# Mutating an antibody Fv against the PilR response regulatory domain

The target is the response regulatory domain of PilR from Pseudomonas aeruginosa: KALIVDDEPDIRELLEITLGRMKLDTRSARNVKEARELLAREPFDLCLTDMRLPDGSGLDLVQYIQQRHPQTPVAMITAYGSLDTAIQALKAGAFDFLTKPVDLGRLRELVATAL

The starting Fv, numbered sequentially along each chain, is: VH: DVQLQESGPSLVKPSQTLSLTCSVTGDSITNDYWSWIRKFPGNRLEYMGYVKTSGGAYYNPSLKSRISITRDTSKNQYYLDLNSVTTEDTATYYCANRTGSYWGQGTLVTVSA VL: DIVLTQSPATLSVTPGNSVSLSCRASQSIQIHLHWYQQKSHESPRLLIKYADVLVSGIPSRFSGSGSGTDFTLSINSVETEDFGMYFCQQSYNRIRTFGGGTKLEIK

The two are predicted to dock like this:
Amino acid sequence: KALIVDDEPDIRELLEITLGRMKLDTRSARNVKEARELLAREPFDLCLTDMRLPDGSGLDLVQYIQQRHPQTPVAMITAYGSLDTAIQALKAGAFDFLTKPVDLGRLRELVATAL
Amino acid sequence: DVQLQESGPSLVKPSQTLSLTCSVTGDSITNDYWSWIRKFPGNRLEYMGYVKTSGGAYYNPSLKSRISITRDTSKNQYYLDLNSVTTEDTATYYCANRTGSYWGQGTLVTVSA
Amino acid sequence: DIVLTQSPATLSVTPGNSVSLSCRASQSIQIHLHWYQQKSHESPRLLIKYADVLVSGIPSRFSGSGSGTDFTLSINSVETEDFGMYFCQQSYNRIRTFGGGTKLEIK
């Protein structure tokens, strides 16, 4: 089961479809608050989060998961051309990152590694 | 369920500003991204731009600085302003959500002297 | 800009027969291709998203295939209500673009 955290509806839809084809159940959140509520309700085997969310930073969510849900690996999805933010995500504890537009081959590799 | 309806003038003179309203019912406009699309005579569709949940907008470069998409969350409406129109802006204008699952009925706007 | 080229421009078919509509992208768009139907006096209706995902409520006679640059919409056993315009649309970029359309008409 995977948690998807991204404000962009087309990114959430793409990830839901792609992960579903990889036989993962998904839950989606649009912001940090929704993500934290879902994490409190049920366990996840993977979290994919955007760096910029309407109510906070994806870095804060990575740190929250590392503290409260250390069994849940987190990967960051970064804005176009944001290598520096990808490095910050890795330093915060994310196990990997993706840049937009999302490369489906990279996504499949990332999911396989996490599972 | 979610419904969208365009409103505004059907006739605009060249050099004026075309202003349209999209009224959304069945969901809050803060929950999605919202688009304007137009269909020219001859069945050519053009994606004009969209407004994000934050209220920021992203525009088709072909419309340059002529276009503005804004919203009023208290009225659950979002708007299109297209400046300095010419007869080439004659089209049916649609509002739609970002993923294209909901569309308004469309409104024909004719630009004519 | 990503250009989508639809062919044929017009397709005449007898109800009951099957058809395929083509959409070709000027560069790879992976699976970021969607299909719309627009009948006379109606708004566009989303049929297929992400190349091959049938939208809920759309009849199963519609299907999509392809990835990269070459995409196909198939209609198995065309019904009289299927006549109208069909557009492909890419969502690989922030600003989406549409193909020129294929008109499906009765033979």
């Amino acid at each position: 089961k995977a948690l998807i955290v991204d404000d962009e509806p087309d990114i959430r839809e793409l990830l839901e479809i792609t992960l579903g084809r990889m036989k993962l159940d998904t839950r989606s959140a649009r912001n940090v608050k929704e993500a934290r509520e879902l994490l409190a309700r049920e366990p996840f085997d993977l979290c994919l989060t955007d760096m910029r969310l309407p109510d906070g930073s994806g870095l804060d969510l990575v740190q929250y998961i590392q503290q409260r849900h250390p069994q849940t690996p987190v990967a960051m999805i970064t804005a176009y051309g944001s290598l520096d933010t990808a490095i910050q995500a890795l330093k915060a504890g994310a196990f990997d990152f993706l840049t937009k537009p999302v490369d489906l081959g990279r996504l499949r590799e990332l999911v396989a590694t996490a599972l | 369920d979610v419904q969208l309806q365009e409103s505004g003038p059907s006739l605009v003179k060249p050099s004026q500003t075309l202003s349209l309203t999209c009224s959304v019912t069945g969901d809050s406009i803060t929950n999605d991204y919202w688009s304007w699309i137009r269909k020219f005579p001859g069945n050519r569709l053009e994606y004009m731009g969209y407004v994000k949940t934050s209220g920021g907008a992203y525009y088709n470069p072909s419309l340059k600085s002529r276009i503005s998409i804004t919203r009023d969350t208290s009225k659950n409406q979002y708007y299109l302003d297209l400046n300095s129109v010419t007869t080439e802006d004659t089209a049916t204008y649609y509002c739609a959500n970002r993923t294209g699952s909901y569309w308004g009925q469309g409104t024909l706007v004719t630009v004519s002297a | 800009d990503i250009v989508l080229t639809q062919s044929p421009a017009t397709l005449s078919v007898t109800p009951g027969n099957s058809v395929s509509l083509s959409c070709r992208a000027s560069q790879s768009i992976q699976i970021h291709l969607h299909w719309y139907q627009q009948k006379s006096h109606e708004s566009p209706r989303l049929l297929i998203k992400y190349a091959d995902v049938l939208v809920s409520g759309i009849p199963s006679r519609f299907s999509g295939s392809g990835s990269g640059t070459d995409f196909t919409l198939s209609i198995n056993s065309v019904e009289t209500e299927d006549f109208g315009m069909y557009f492909c649309q890419q969502s690989y970029n922030r600003i989406r673009t549409f193909g020129g359309g294929t008109k499906l008409e009765i033979k």

All structures here are computed, so every effect on binding is a prediction and not a measurement.

## Mutant 1: VL D52->E and N93->Q

With VL D52->E and N93->Q, predicted binding is improved, and this becomes the running best. In CDR-L2, E52 keeps the salt bridge to target R21 and adds packing against it, plausibly through its extra methylene. Position 93 in CDR-L3 has no lasting target contact either way. Elsewhere, VH R98 gains packing with target D10, and VL Q30 gains a hydrogen bond to the target backbone at V102. E52 is the likelier contributor, but neither mutation is tested alone.

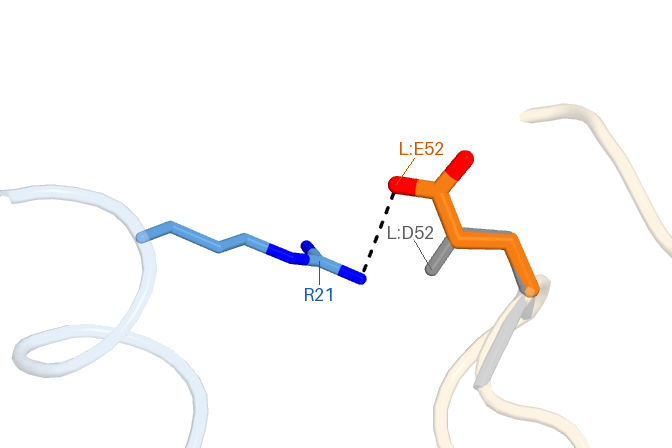
VL D52->E beside target R21, with the old side chain gray, the new one orange and the target blue. In every panel, a dashed line is a polar contact in that particular model; the description keeps to bonds found in a majority of the models.

## Mutant 2: VH T53->S

VH T53->S is predicted to be tolerated, ranking about level with the running best, and is not kept. Serine preserves this CDR-H2 position's hydrogen bond to target D7 but loses threonine's packing against it. The methyl group seems dispensable.

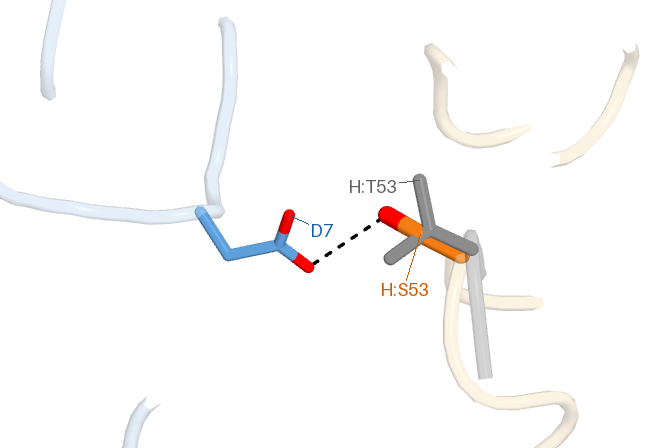
VH T53->S next to target D7.

## Mutant 3: VL H32->S

VL H32->S ranks better and is carried forward. This CDR-L1 histidine rests against target L14, which serine only grazes. VH T99 gains packing with target E13 while VL K49 loses it. Removing the ring may relieve crowding, but the contacts offer no clear explanation.

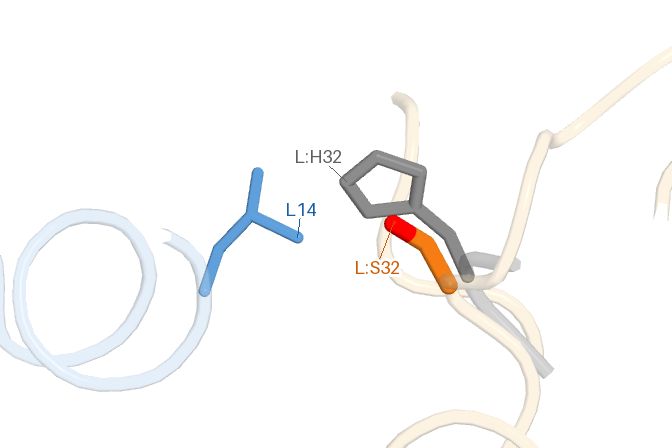
VL H32->S next to target L14.

## Mutant 4: VH T53->Y and VL Q30->L

Combining VH T53->Y with VL Q30->L scores far below the running best and is dropped. The model cannot place this mutant reliably. In the running best, VL Q30 in CDR-L1 hydrogen-bonds to the target backbone at V102 and L104, which a leucine side chain cannot do. Tyrosine may also be too bulky for threonine's spot beside target D7. Either could be responsible.

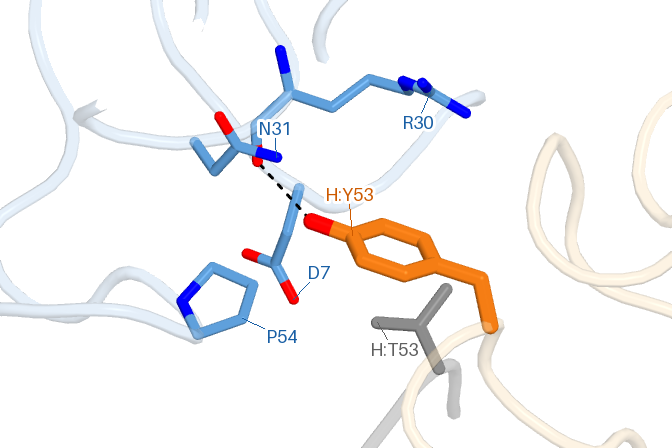
VH T53->Y with target D7, R30, N31 and P54.

## Mutant 5: VL E52->Q, V53->S, Y92->T and R96->Y

VL E52->Q, V53->S, Y92->T and R96->Y together give what is expected to be a weaker binder, and none is kept. Q52 still lies against target R21 but has no charge for the salt bridge. In CDR-L3, Y96 replaces the salt bridge to target D10 with a hydrogen bond, and T92 hardly reaches target P101. S53 trades valine's packing against target I17 for a hydrogen bond to R21. The new hydrogen bonds apparently do not make up for the lost charge pairing and hydrophobic contact.

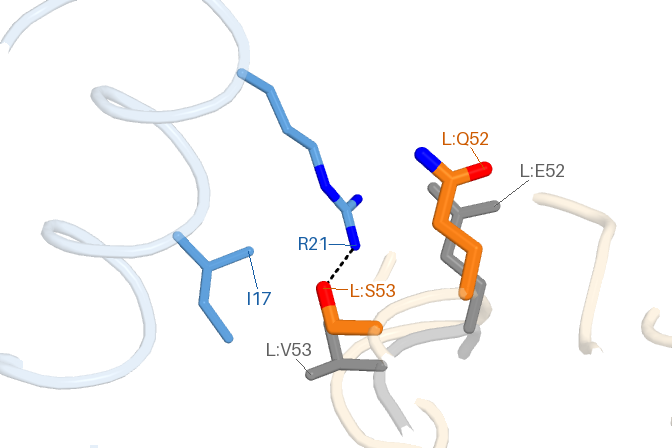
VL V53->S and E52->Q near target I17 and R21.

## Mutant 6: VH Y33->D with VL Y50->L, E52->D and Y92->F

VH Y33->D with VL Y50->L, E52->D and Y92->F ranks worse, so the running best stands. VH Y33 in CDR-H1 hydrogen-bonds to target D7 and covers D7, E8 and P9. Aspartate keeps only the P9 contact and brings negative charge to an acidic patch. VL L50 in CDR-L2 still sits against target E13, L14 and I17 but loses the hydrogen bond to the D10 backbone. VL D52 keeps its salt bridge without the packing, and F92 still meets target P101.

VH T53 also loses hold of target D7. New salt bridges from VH K52 and R98 to target D7 and E8 do not rescue the mutant.

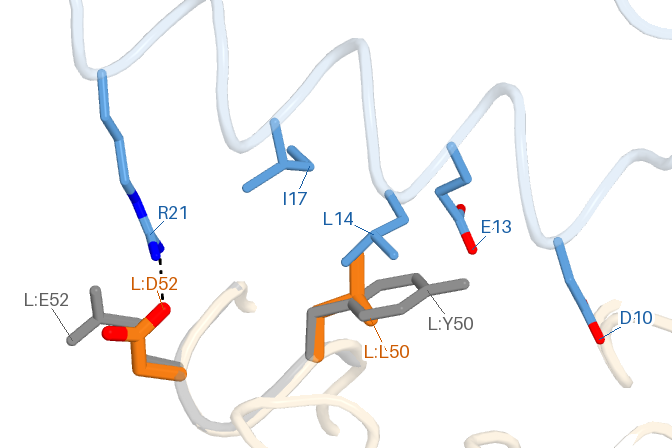
VL Y50->L and E52->D with target D10, E13, L14, I17 and R21.

## Mutant 7: VL Q30->M, K49->D, Y50->F and E52->Y

The set of VL Q30->M, K49->D, Y50->F and E52->Y is predicted to be severely damaging and is discarded. With no trustworthy model of the complex, any explanation comes from the old contacts. Framework residue VL K49 forms a salt bridge with target E13, which aspartate would probably repel. Y52 cannot pair charges with target R21, and M30 and F50 lack the groups suited to hydrogen-bonding with the target backbone.

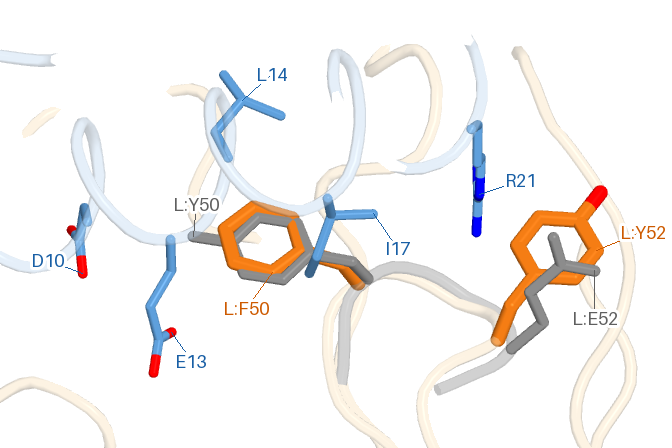
VL Y50->F and E52->Y laid onto the earlier design's pose, with target D10, E13, L14, I17 and R21.

## Mutant 8: VH N31->R, Y33->L and R98->P with VL S32->A

For VH N31->R, Y33->L and R98->P with VL S32->A, predicted binding is greatly reduced, and the set is rejected. Its placement is too uncertain to read contacts from. Proline removes the charge that pairs VH R98 with target D10 and may distort CDR-H3. VH L33 has no hydroxyl for target D7, and VH R31 puts a positive charge where asparagine hydrogen-bonds to target R30. VL S32 has little contact to lose, so the VH mutations are the likelier causes.

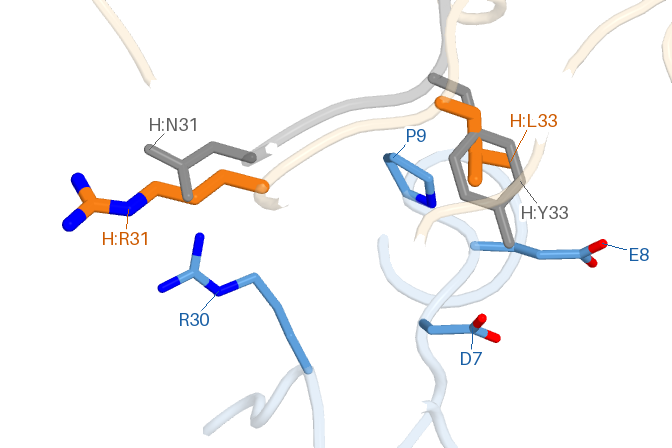
VH Y33->L and N31->R with target D7, E8, P9 and R30.

## Mutant 9: VL R96->K

Predicted binding is essentially unchanged by VL R96->K, and the running best keeps arginine. Lysine makes the same salt bridge to target D10, suggesting that positive charge matters more here than the shape of the group carrying it.

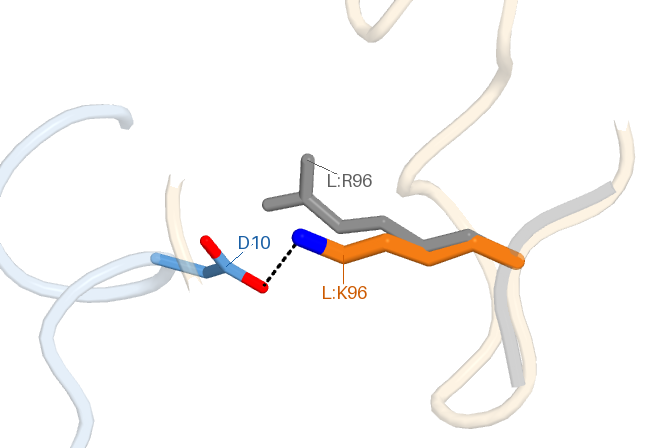
VL R96->K facing target D10.

## Mutant 10: VL Q30->Y and E52->K

VL Q30->Y plus E52->K scores below the running best and is set aside. Y30 hydrogen-bonds to target D103 and lies against D103 and L104, but glutamine's backbone hydrogen bonds are gone. K52 loses the salt bridge and makes only glancing contact with target R21, as one might expect of like charges. Both losses could contribute.

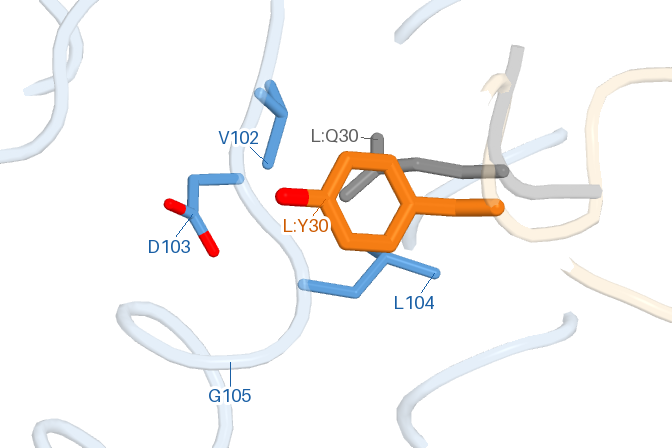
VL Q30->Y along target V102, D103, L104 and G105.

## Mutant 11: VH T53->S

Tried again, now with VL S32 present, VH T53->S ranks about the same and is not adopted. As before, the hydrogen bond to target D7 survives and the packing goes.

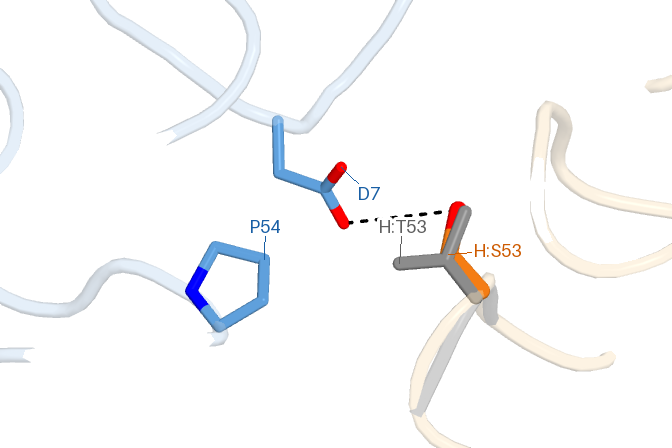
VH T53->S with target D7 and P54.

## Mutant 12: VH T53->S with VL S32->N, Y92->L and R96->K

VH T53->S with VL S32->N, Y92->L and R96->K is expected to be a stronger binder and becomes the running best. The mutated positions keep their partners: VH S53 hydrogen-bonds to target D7, while VL K96 pairs with D10, L92 rests against P101 and N32 just brushes L14. VH R98 gains a salt bridge to target E8 and loses its packing with D10.

The VH S53 and VL K96 mutations are each neutral alone, which points toward VL N32, L92 or the combination. The extra salt bridge may help, though it also appears in mutant 6, which ranks worse.

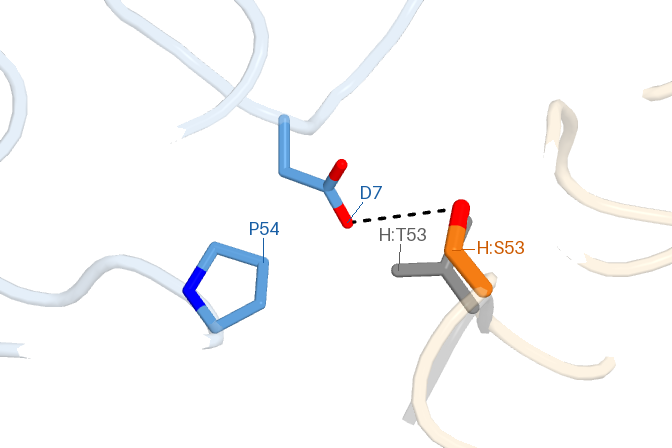
The VH T53->S mutation in this combination, with target D7 and P54.

## Mutant 13: VL Q30->P

VL Q30->P is predicted to be damaging, so glutamine stays. Proline still touches target L104 but loses the hydrogen bonds to the V102 and L104 backbone. This single mutation shows that the position matters, probably through those bonds, although proline may also reshape CDR-L1.

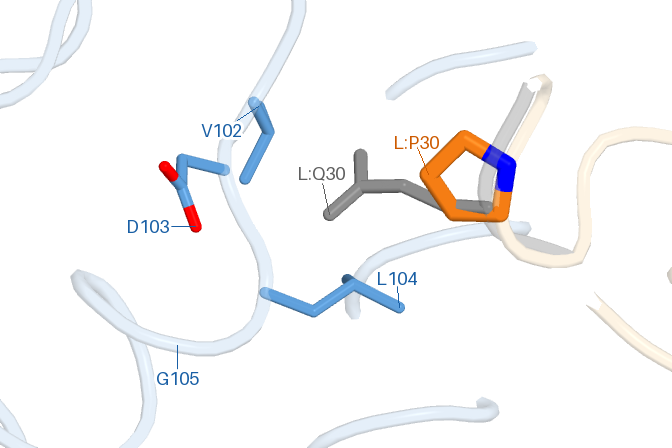
VL Q30->P along target V102, D103, L104 and G105.

## Mutant 14: VH S53->T

Reverting with VH S53->T leaves predicted binding about unchanged, and serine remains. Threonine keeps the hydrogen bond to target D7 and restores the packing, to no evident benefit. Serine is therefore unlikely to explain the gain in mutant 12.

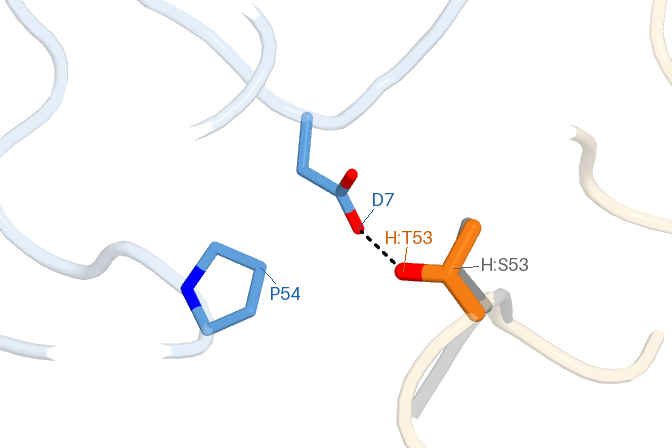
VH S53->T with target D7 and P54.

## Mutant 15: VL Q30->M, Y50->F, V53->D and K96->D

With VL Q30->M, Y50->F, V53->D and K96->D, the design ranks far worse, and the running best is retained. The model finds no convincing arrangement for the complex. D96 would face target D10 with a like charge, D53 puts a carboxylate where valine meets hydrophobic target I17, and M30 and F50 again give up hydrogen-bonding groups. Their separate effects cannot be untangled.

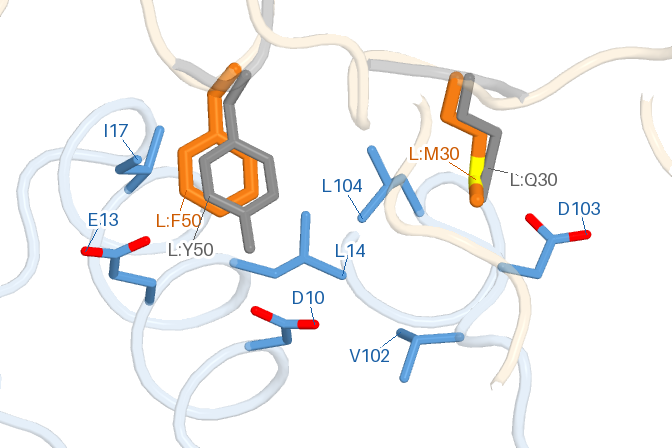
VL Y50->F and Q30->M laid onto the earlier design's pose, with target D10, E13, L14, I17, V102, D103 and L104.

## What the predictions favor against PilR

Mutant 12 is the overall best, ranking far above the start with a confidently modeled interface. It carries VH T53->S and VL H32->N, D52->E, Y92->L, N93->Q and R96->K.

Its sequence is: VH: DVQLQESGPSLVKPSQTLSLTCSVTGDSITNDYWSWIRKFPGNRLEYMGYVKSSGGAYYNPSLKSRISITRDTSKNQYYLDLNSVTTEDTATYYCANRTGSYWGQGTLVTVSA VL: DIVLTQSPATLSVTPGNSVSLSCRASQSIQINLHWYQQKSHESPRLLIKYAEVLVSGIPSRFSGSGSGTDFTLSINSVETEDFGMYFCQQSLQRIKTFGGGTKLEIK

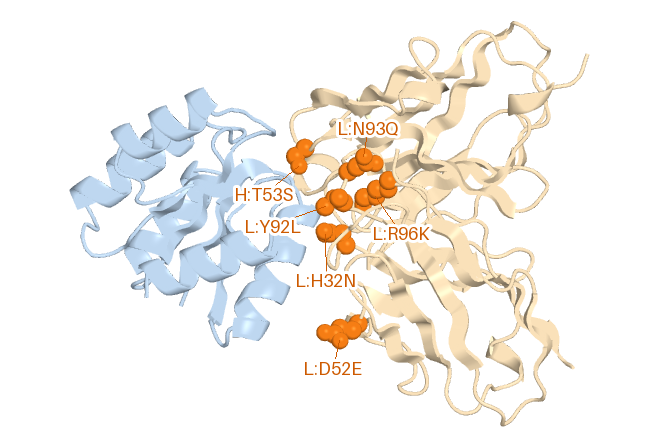
The final complex, with the target pale blue, the Fv pale orange and side chains that differ from the start as orange spheres.

The predictions favor matching the target's charges. VH R98 serves target E8 and D10, arginine or lysine at VL 96 serves D10, and VL K49 serves E13. Target R21 calls for an acid at VL 52, probably glutamate.

They also favor well-placed hydrogen bonds: VL Q30 and Y50 to the target backbone, VH N31 to target R30, and VH Y33 plus serine or threonine at VH 53 to target D7. Hydrophobic contact comes from VL I31, Y50 and V53 over target L14, I17 and L104, and from VL L92 against P101. At VL 32, a small polar residue appears preferable to histidine.

Avoid proline at VL 30, and be wary of neutralizing or reversing the paired charges, removing those hydrogen-bonding groups or adding bulk at VH 53. Apart from the proline, these warnings rest on combined mutations, so they are less certain for any one position.